A leucine set among lysines and arginines marked this site on the Mycoplasma ribonuclease P protein component, the target of a 90-residue minibinder. Every structure and binding effect described here was computed, and none was measured.

Target sequence: MKKKYRLRKITEFKEVLRKGKSIKTSNLIFIYLPKQINKENSKNNIKIGIIIPKKKCKKAVDRNYLKRVIWAIHSNIQLNNLPSCFSIFLYTSYFYSRYQYKKIDFLAIEKDIKKIYSILLKKCS

Starting binder: MTLEEIAKLPPSERIEAGLDYLDEALEKNDKSGIIDGIKFLFDEMMDDADDGNFDTSRDRLLDLMKERGISPEDTEELIDKALSLLLDDR

Modelled complex:
């Protein structure tokens, strides 16, 4: 995924967690904070971060794998049409209870991501 | 009740118990307990244990800080410290 769509700064993660609103699906939680659209600098894209807590997933290689799953699904999503916001994906406890380093149901995760973005577009319209 | 004990409660009870822990820490002006309580609450909110309502649970935390007379500036600083610890533990 292009780096311009990545949420990178810890201060941005904190701001989303402090002020953001949530959208929930069976496998994912999406926390988002819209950017001011009426500013002259309207070039801002959606910026997407991912948190995989160590208490949920102890090995770094596995946390990186779970992040790659979300990024790989985004390769087929047109991000420039999404609202300008800071955002974070989390996996739900339901997802972790089923995750055992088995093959991930990519279709289920993709469905959840597309549902989230459908809801996001409605809330920001 | 300690945060370790609260973590063993059924998921549906952890936010309420965590808020009680935070309230007690605020009453005692126990700064490390306040930071630990906020960290615990955000961790549980991200864990969807509160029926998946992140926004509502965070607003209850903010209301509690306000009810205890903590300024918006001090509240932001305390939450910022708690989130730094939480994100470092990620």
């Amino acid at each position: 995924m292009k780096k311009k769509y990545r949420l990178r700064k810890i201060t941005e993660f904190k701001e989303v967690l402090r002020k953001g609103k949530s959208i929930k699906t069976s496998n994912l939680i999406f926390i988002y904070l819209p950017k001011q659209i009426n500013k002259e600098n309207s070039k801002n894209n959606i910026k997407i971060g991912i948190i995989i807590p160590k208490k949920k997933c102890k090995k770094a290689v596995d946390r990186n794998y779970l992040k790659r799953v979300i990024w790989a699904i985004h390769s087929n999503i047109q991000l420039n049409n999404l609202p300008s916001c800071f955002s974070i994906f989390l996996y739900t406890s339901y997802f972790y209870s089923r995750y055992q380093y088995k093959k991930i149901d990519f279709l289920a995760i993709e469905k959840d991501i597309k549902k989230i973005y459908s809801i996001l577009l409605k809330k920001c319209s | 009740m300690t945060l370790e004990e609260i973590a063993k409660l059924p998921p549906s009870e952890r936010i309420e118990a965590g808020l009680d822990y935070l309230d007690e820490a605020l009453e005692k002006n126990d700064k490390s307990g306040i930071i630990d309580g906020i960290k615990f609450l955000f961790d549980e909110m991200m864990d969807d244990a509160d029926d998946g309502n992140f926004d509502t649970s965070r607003d209850r935390l903010l209301d509690l800080m306000k009810e205890r007379g903590i300024s918006p500036e001090d509240t932001e600083e305390l939450i910022d410290k708690a989130l730094s610890l939480l994100l470092d533990d990620r």

That leucine, L17, lay in a target helix with K14 and R18, and was touched by binder F42, F54, L83 and L87. Each mutant was made from the incumbent, the best binder so far, and compared with it.

Given R58K/D89E, the model expected essentially unaltered binding, and the starting design remained the incumbent. In the binder's fourth helix, lysine kept the arginine's hydrogen bonds to the backbone of target L17, R18 and G20, suggesting that either long, positive side chain could serve. Binder position 89 only grazed target K54, before and after.

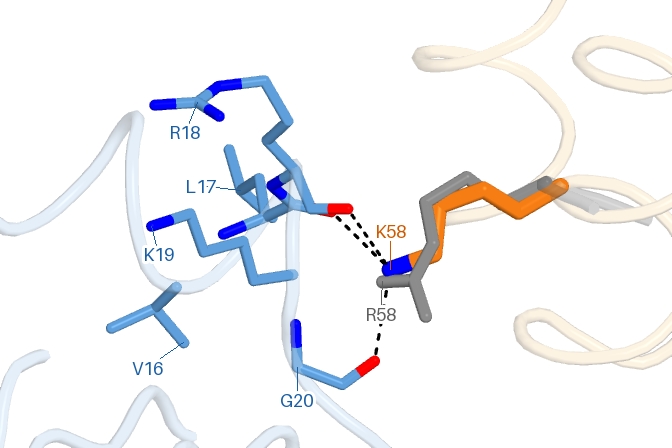
R58K beside target V16 to G20, with the old side chain gray, the new one orange and target residues blue. Only one of the repeated predictions is pictured each time, with dashes for its possible hydrogen bonds; the description keeps to bonds found in a majority of the models.

With R58K/L83Q, predicted binding went down sharply. Lysine again kept those backbone bonds. In the binder's fifth helix, L83 had rested on target K14 and L17, whereas glutamine hydrogen-bonded to the K14 backbone and left L17. Since R58K had been tolerated earlier, losing this nonpolar contact was the likelier cause.

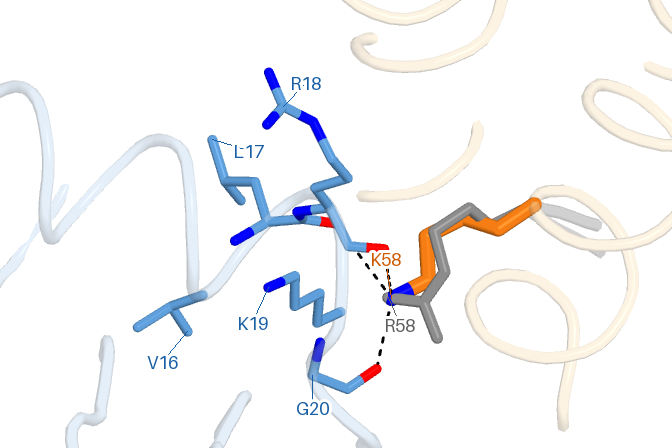
R58K near target L17, R18 and G20.

Owing to D48L/F54W, the modelled complex weakened greatly. The binder's loop residue D48 had touched target I29 and hydrogen-bonded to S93; leucine found no lasting contact. Tryptophan retained the phenylalanine's contacts with target L17 and I31, but nearby binder D55 and R58 lost hydrogen bonds, perhaps displaced by the larger ring.

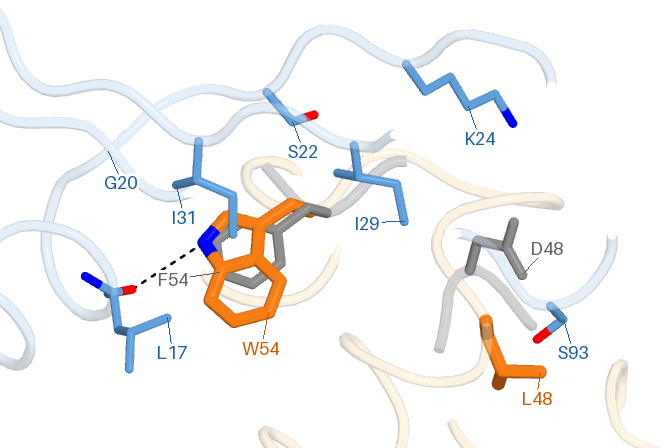
F54W and D48L with target L17, S22, I29, I31 and S93.

The F42D/D89E mutant looked like a far worse binder in the prediction, and could not be placed reliably on the target. F42, in the binder's third helix, had lain against target L17. With D89E tolerated before, the probable fault was a charge beside that leucine.

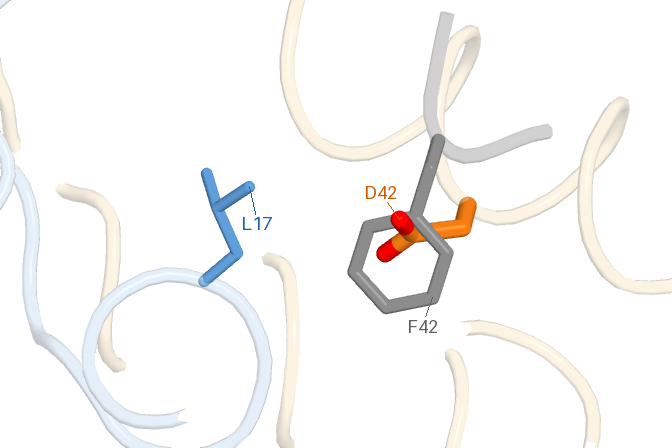
F42D by target L17, with the mutant laid onto the incumbent's pose.

Given D47E/R58H, the model expected greatly diminished binding and found no dependable arrangement. D47, in the binder's third helix, had formed a salt bridge with target K56. Histidine, shorter than arginine and mostly neutral, may have failed to engage the target backbone, though either replacement could have been responsible.

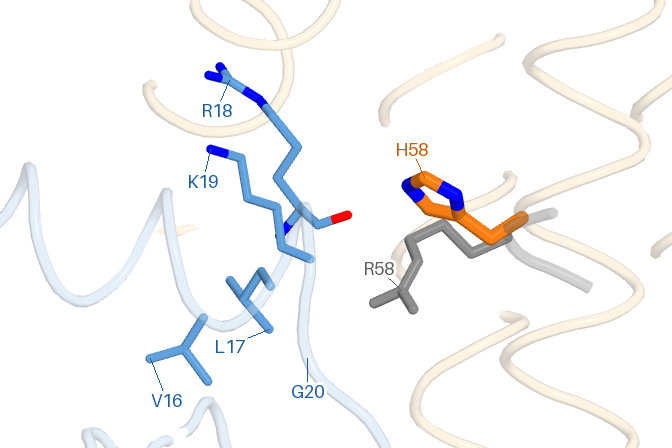
R58H beside target V16 to G20.

With M46I/D47L, predicted binding went up, and this mutant became the incumbent. Isoleucine kept the methionine's contact with target L90 and also reached L17. Leucine gave up the salt bridge to target K56 but lay against P53, K55 and K56, while binder D43 lost its bridge to K55. Lysines have long hydrocarbon stems, so added nonpolar contact plausibly outweighed the lost charge pairs, although neither replacement was tested alone.

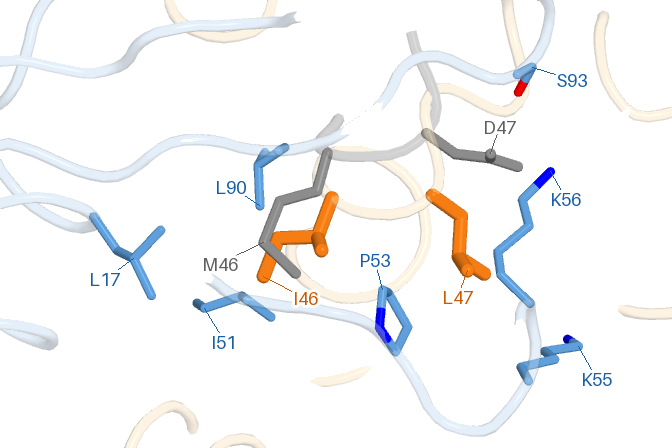
D47L and M46I among target L17, P53, K55, K56 and L90.

Owing to E44L/D48G, the modelled complex weakened. Binder position 44 had no stable target contact as either residue. D48 had by now paired with target K24, besides touching I29 and bonding to S93, whereas glycine merely brushed S93. The missing aspartate was the likelier explanation.

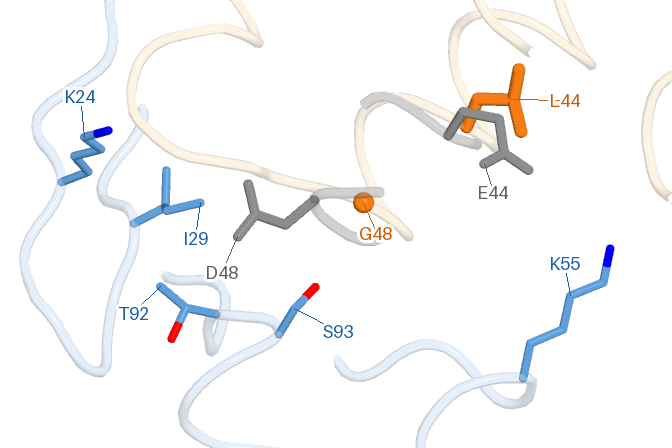
D48G and E44L with target K24, I29, K55, T92 and S93.

The F54I/E76Y mutant was predicted to be a worse binder than the incumbent. Isoleucine touched target S22 but abandoned L17 and I31, which the phenyl ring had spanned. In the binder's fifth helix, tyrosine still leaned on target R18 but could not reproduce the glutamate's salt bridge. Either loss could have mattered.

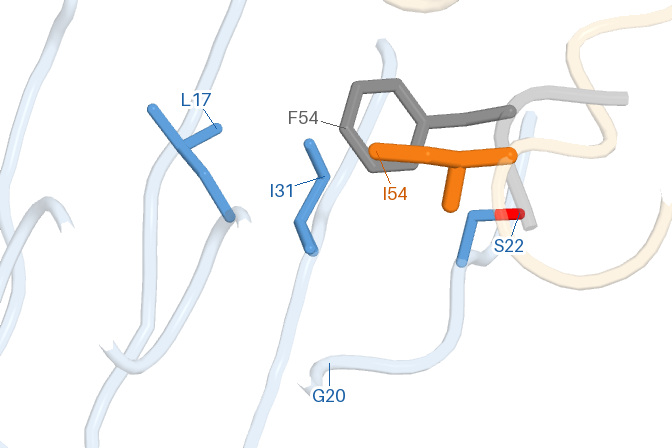
F54I with target L17, G20, S22 and I31.

Given R58Y/D80E, the model expected much poorer binding and offered no trustworthy placement. Binder D80 had paired with target K14, and glutamate preserved that charge. Suspicion therefore fell more on tyrosine, a rigid, neutral substitute for an arginine that bonded to the target backbone.

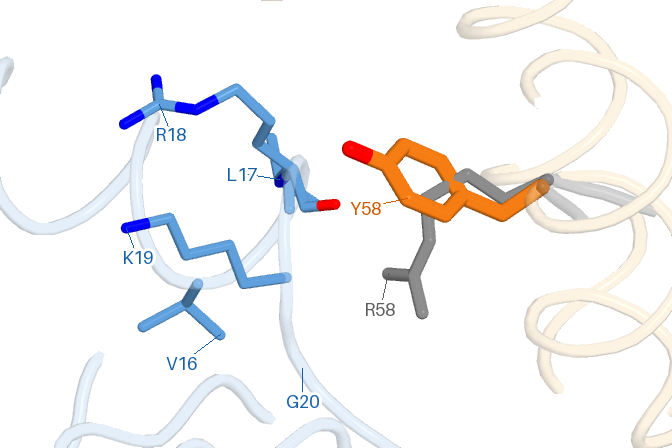
R58Y by target V16 to G20, superimposed on the incumbent's pose.

With I46G/D89P, predicted binding fell steeply and the binder shifted. Glycine lost the isoleucine's contacts with target L17 and L90, and binder D48 parted from target K24 and I29. Proline did settle against target K54, but both new residues tend to destabilize helices, which may have compounded the lost packing.

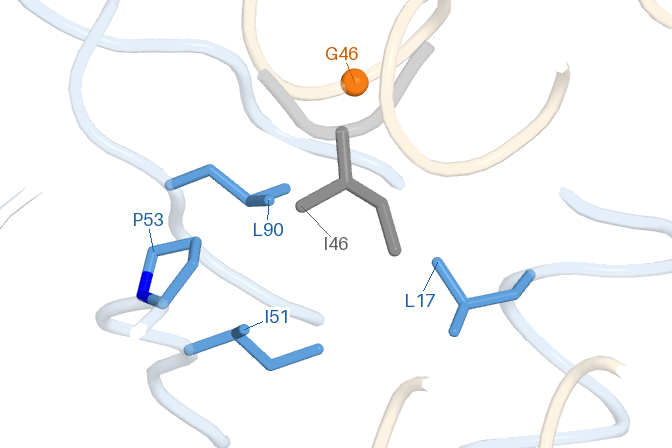
I46G with target L17, I51, P53 and L90.

Owing to A49T/R90Q, the modelled complex strengthened, and both replacements were carried forward. Binder loop position 49 made no persistent target contact either way. At the binder's end, arginine had only skimmed the target, whereas glutamine rested on I51. Binder D48 also gained contacts with target T92 and S93. Removing a positive charge near a lysine-rich loop may have helped, as may a subtle reshaping around position 49.

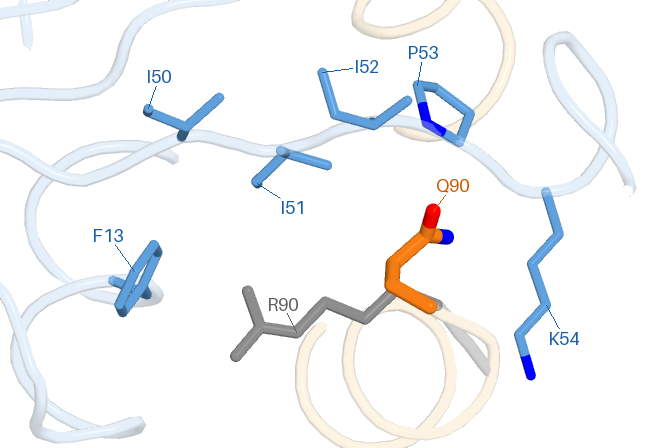
R90Q near target F13 and I50 to K54.

The L47N/R58L mutant looked far worse than the incumbent in the model, with no convincing bound arrangement. Asparagine put a short polar group where leucine had covered target P53, K55 and K56. At binder position 58, leucine had no side-chain donors for the target backbone. Both replacements plausibly hurt.

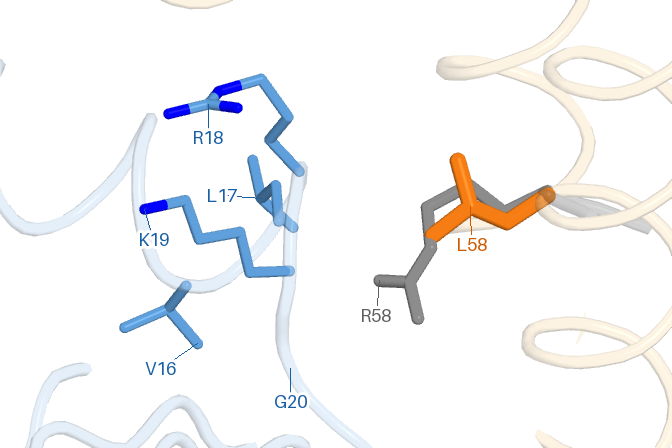
R58L by target V16 to G20, overlaid on the incumbent's pose.

Given E76G/L83W, the model expected severely diminished binding and could not position the binder with confidence. Glycine removed the acid that had paired with target R18. Tryptophan may have been too bulky for the space that leucine had filled against target K14 and L17.

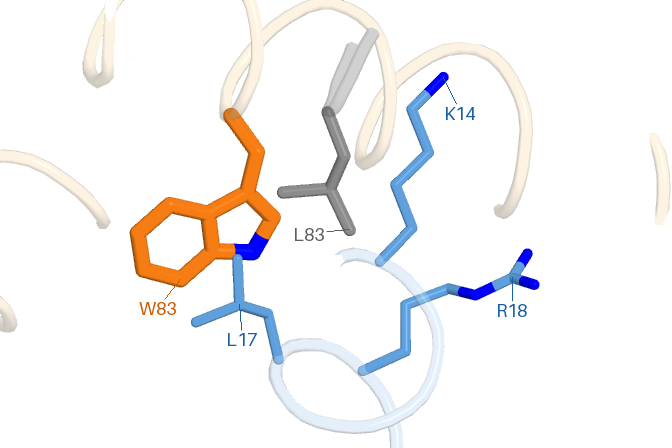
L83W with target K14, L17 and R18.

With L47F/N53L, predicted binding went down. Phenylalanine touched the same target residues as leucine, P53, K55 and K56, and the binder's new loop leucine met target K24. Elsewhere, binder D55 lost its bond to the target S22 backbone and Q90 left target I51, but other contacts formed, so the decline had no clear explanation.

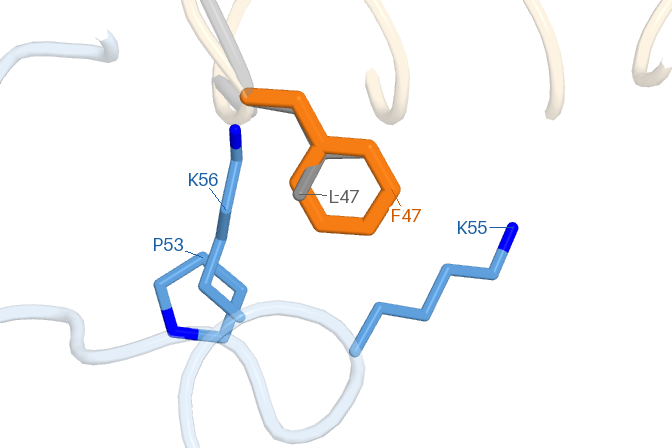
L47F against target P53, K55 and K56.

Owing to D48Q/L87E, the modelled complex weakened drastically and had no reliable geometry. Glutamine lacked the charge that had paired with target K24. In the binder's fifth helix, glutamate put a charge where leucine had met target I10, probably a poor match for that nonpolar side chain.

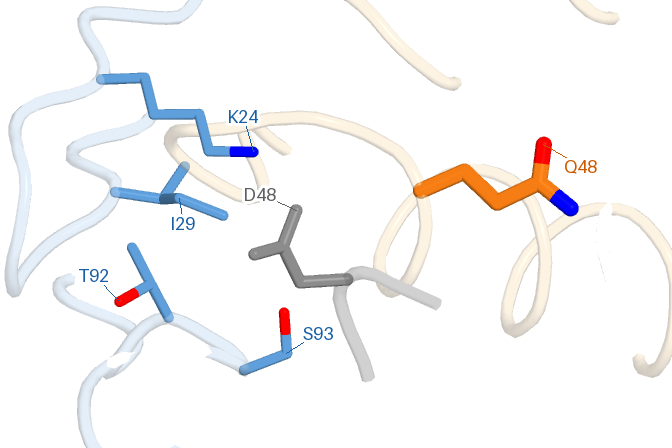
D48Q near target K24, I29, T92 and S93, placed on the incumbent's pose.

The D48S/S84L mutant was a worse predicted binder than the incumbent. Serine kept a main-chain hydrogen bond to target S93 but lost K24, I29 and T92. In the binder's fifth helix, leucine could not make the hydrogen bond that S84 had made to target K14. Polar contacts were thus lost at both positions, and the blame could not be divided.

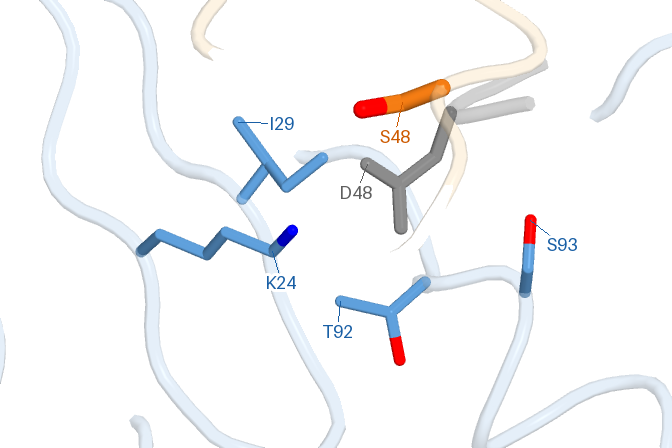
D48S with target K24, I29, T92 and S93.

The best design overall carried M46I/D47L/A49T/R90Q. It was predicted to bind far better than the start, with a confidently modelled interface.

Final binder: MTLEEIAKLPPSERIEAGLDYLDEALEKNDKSGIIDGIKFLFDEMILDTDDGNFDTSRDRLLDLMKERGISPEDTEELIDKALSLLLDDQ

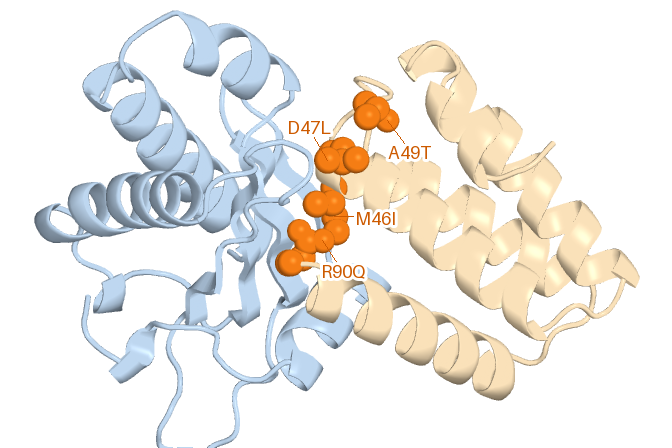
The final complex, with the target pale blue, the binder pale orange and side chains that differ from the start as orange spheres.

The predictions favored nonpolar cover for target L17, supplied by binder F42, I46, F54 and L83, with L87 on target I10 and L47 on target P53 and the neighboring lysines. Fit appeared to matter as much as greasiness, since mutants with larger aromatics at binder positions 47, 54 or 83 all fared worse.

Around this core, the model favored arginine or lysine at binder position 58 for the target backbone at L17, R18 and G20. It also favored aspartate at 48 for target K24 and S93, and neutral glutamine at 90, alongside T49. Binder D55 held target S22, E76 paired with target R18, and D80 and S84 met target K14.

Because replacements came in pairs, these preferences remained inferences. The predictions argued against polar or charged groups in the nonpolar core, glycine at contact positions, any tested substitute for D48, and giving up the long, positive side chain at 58.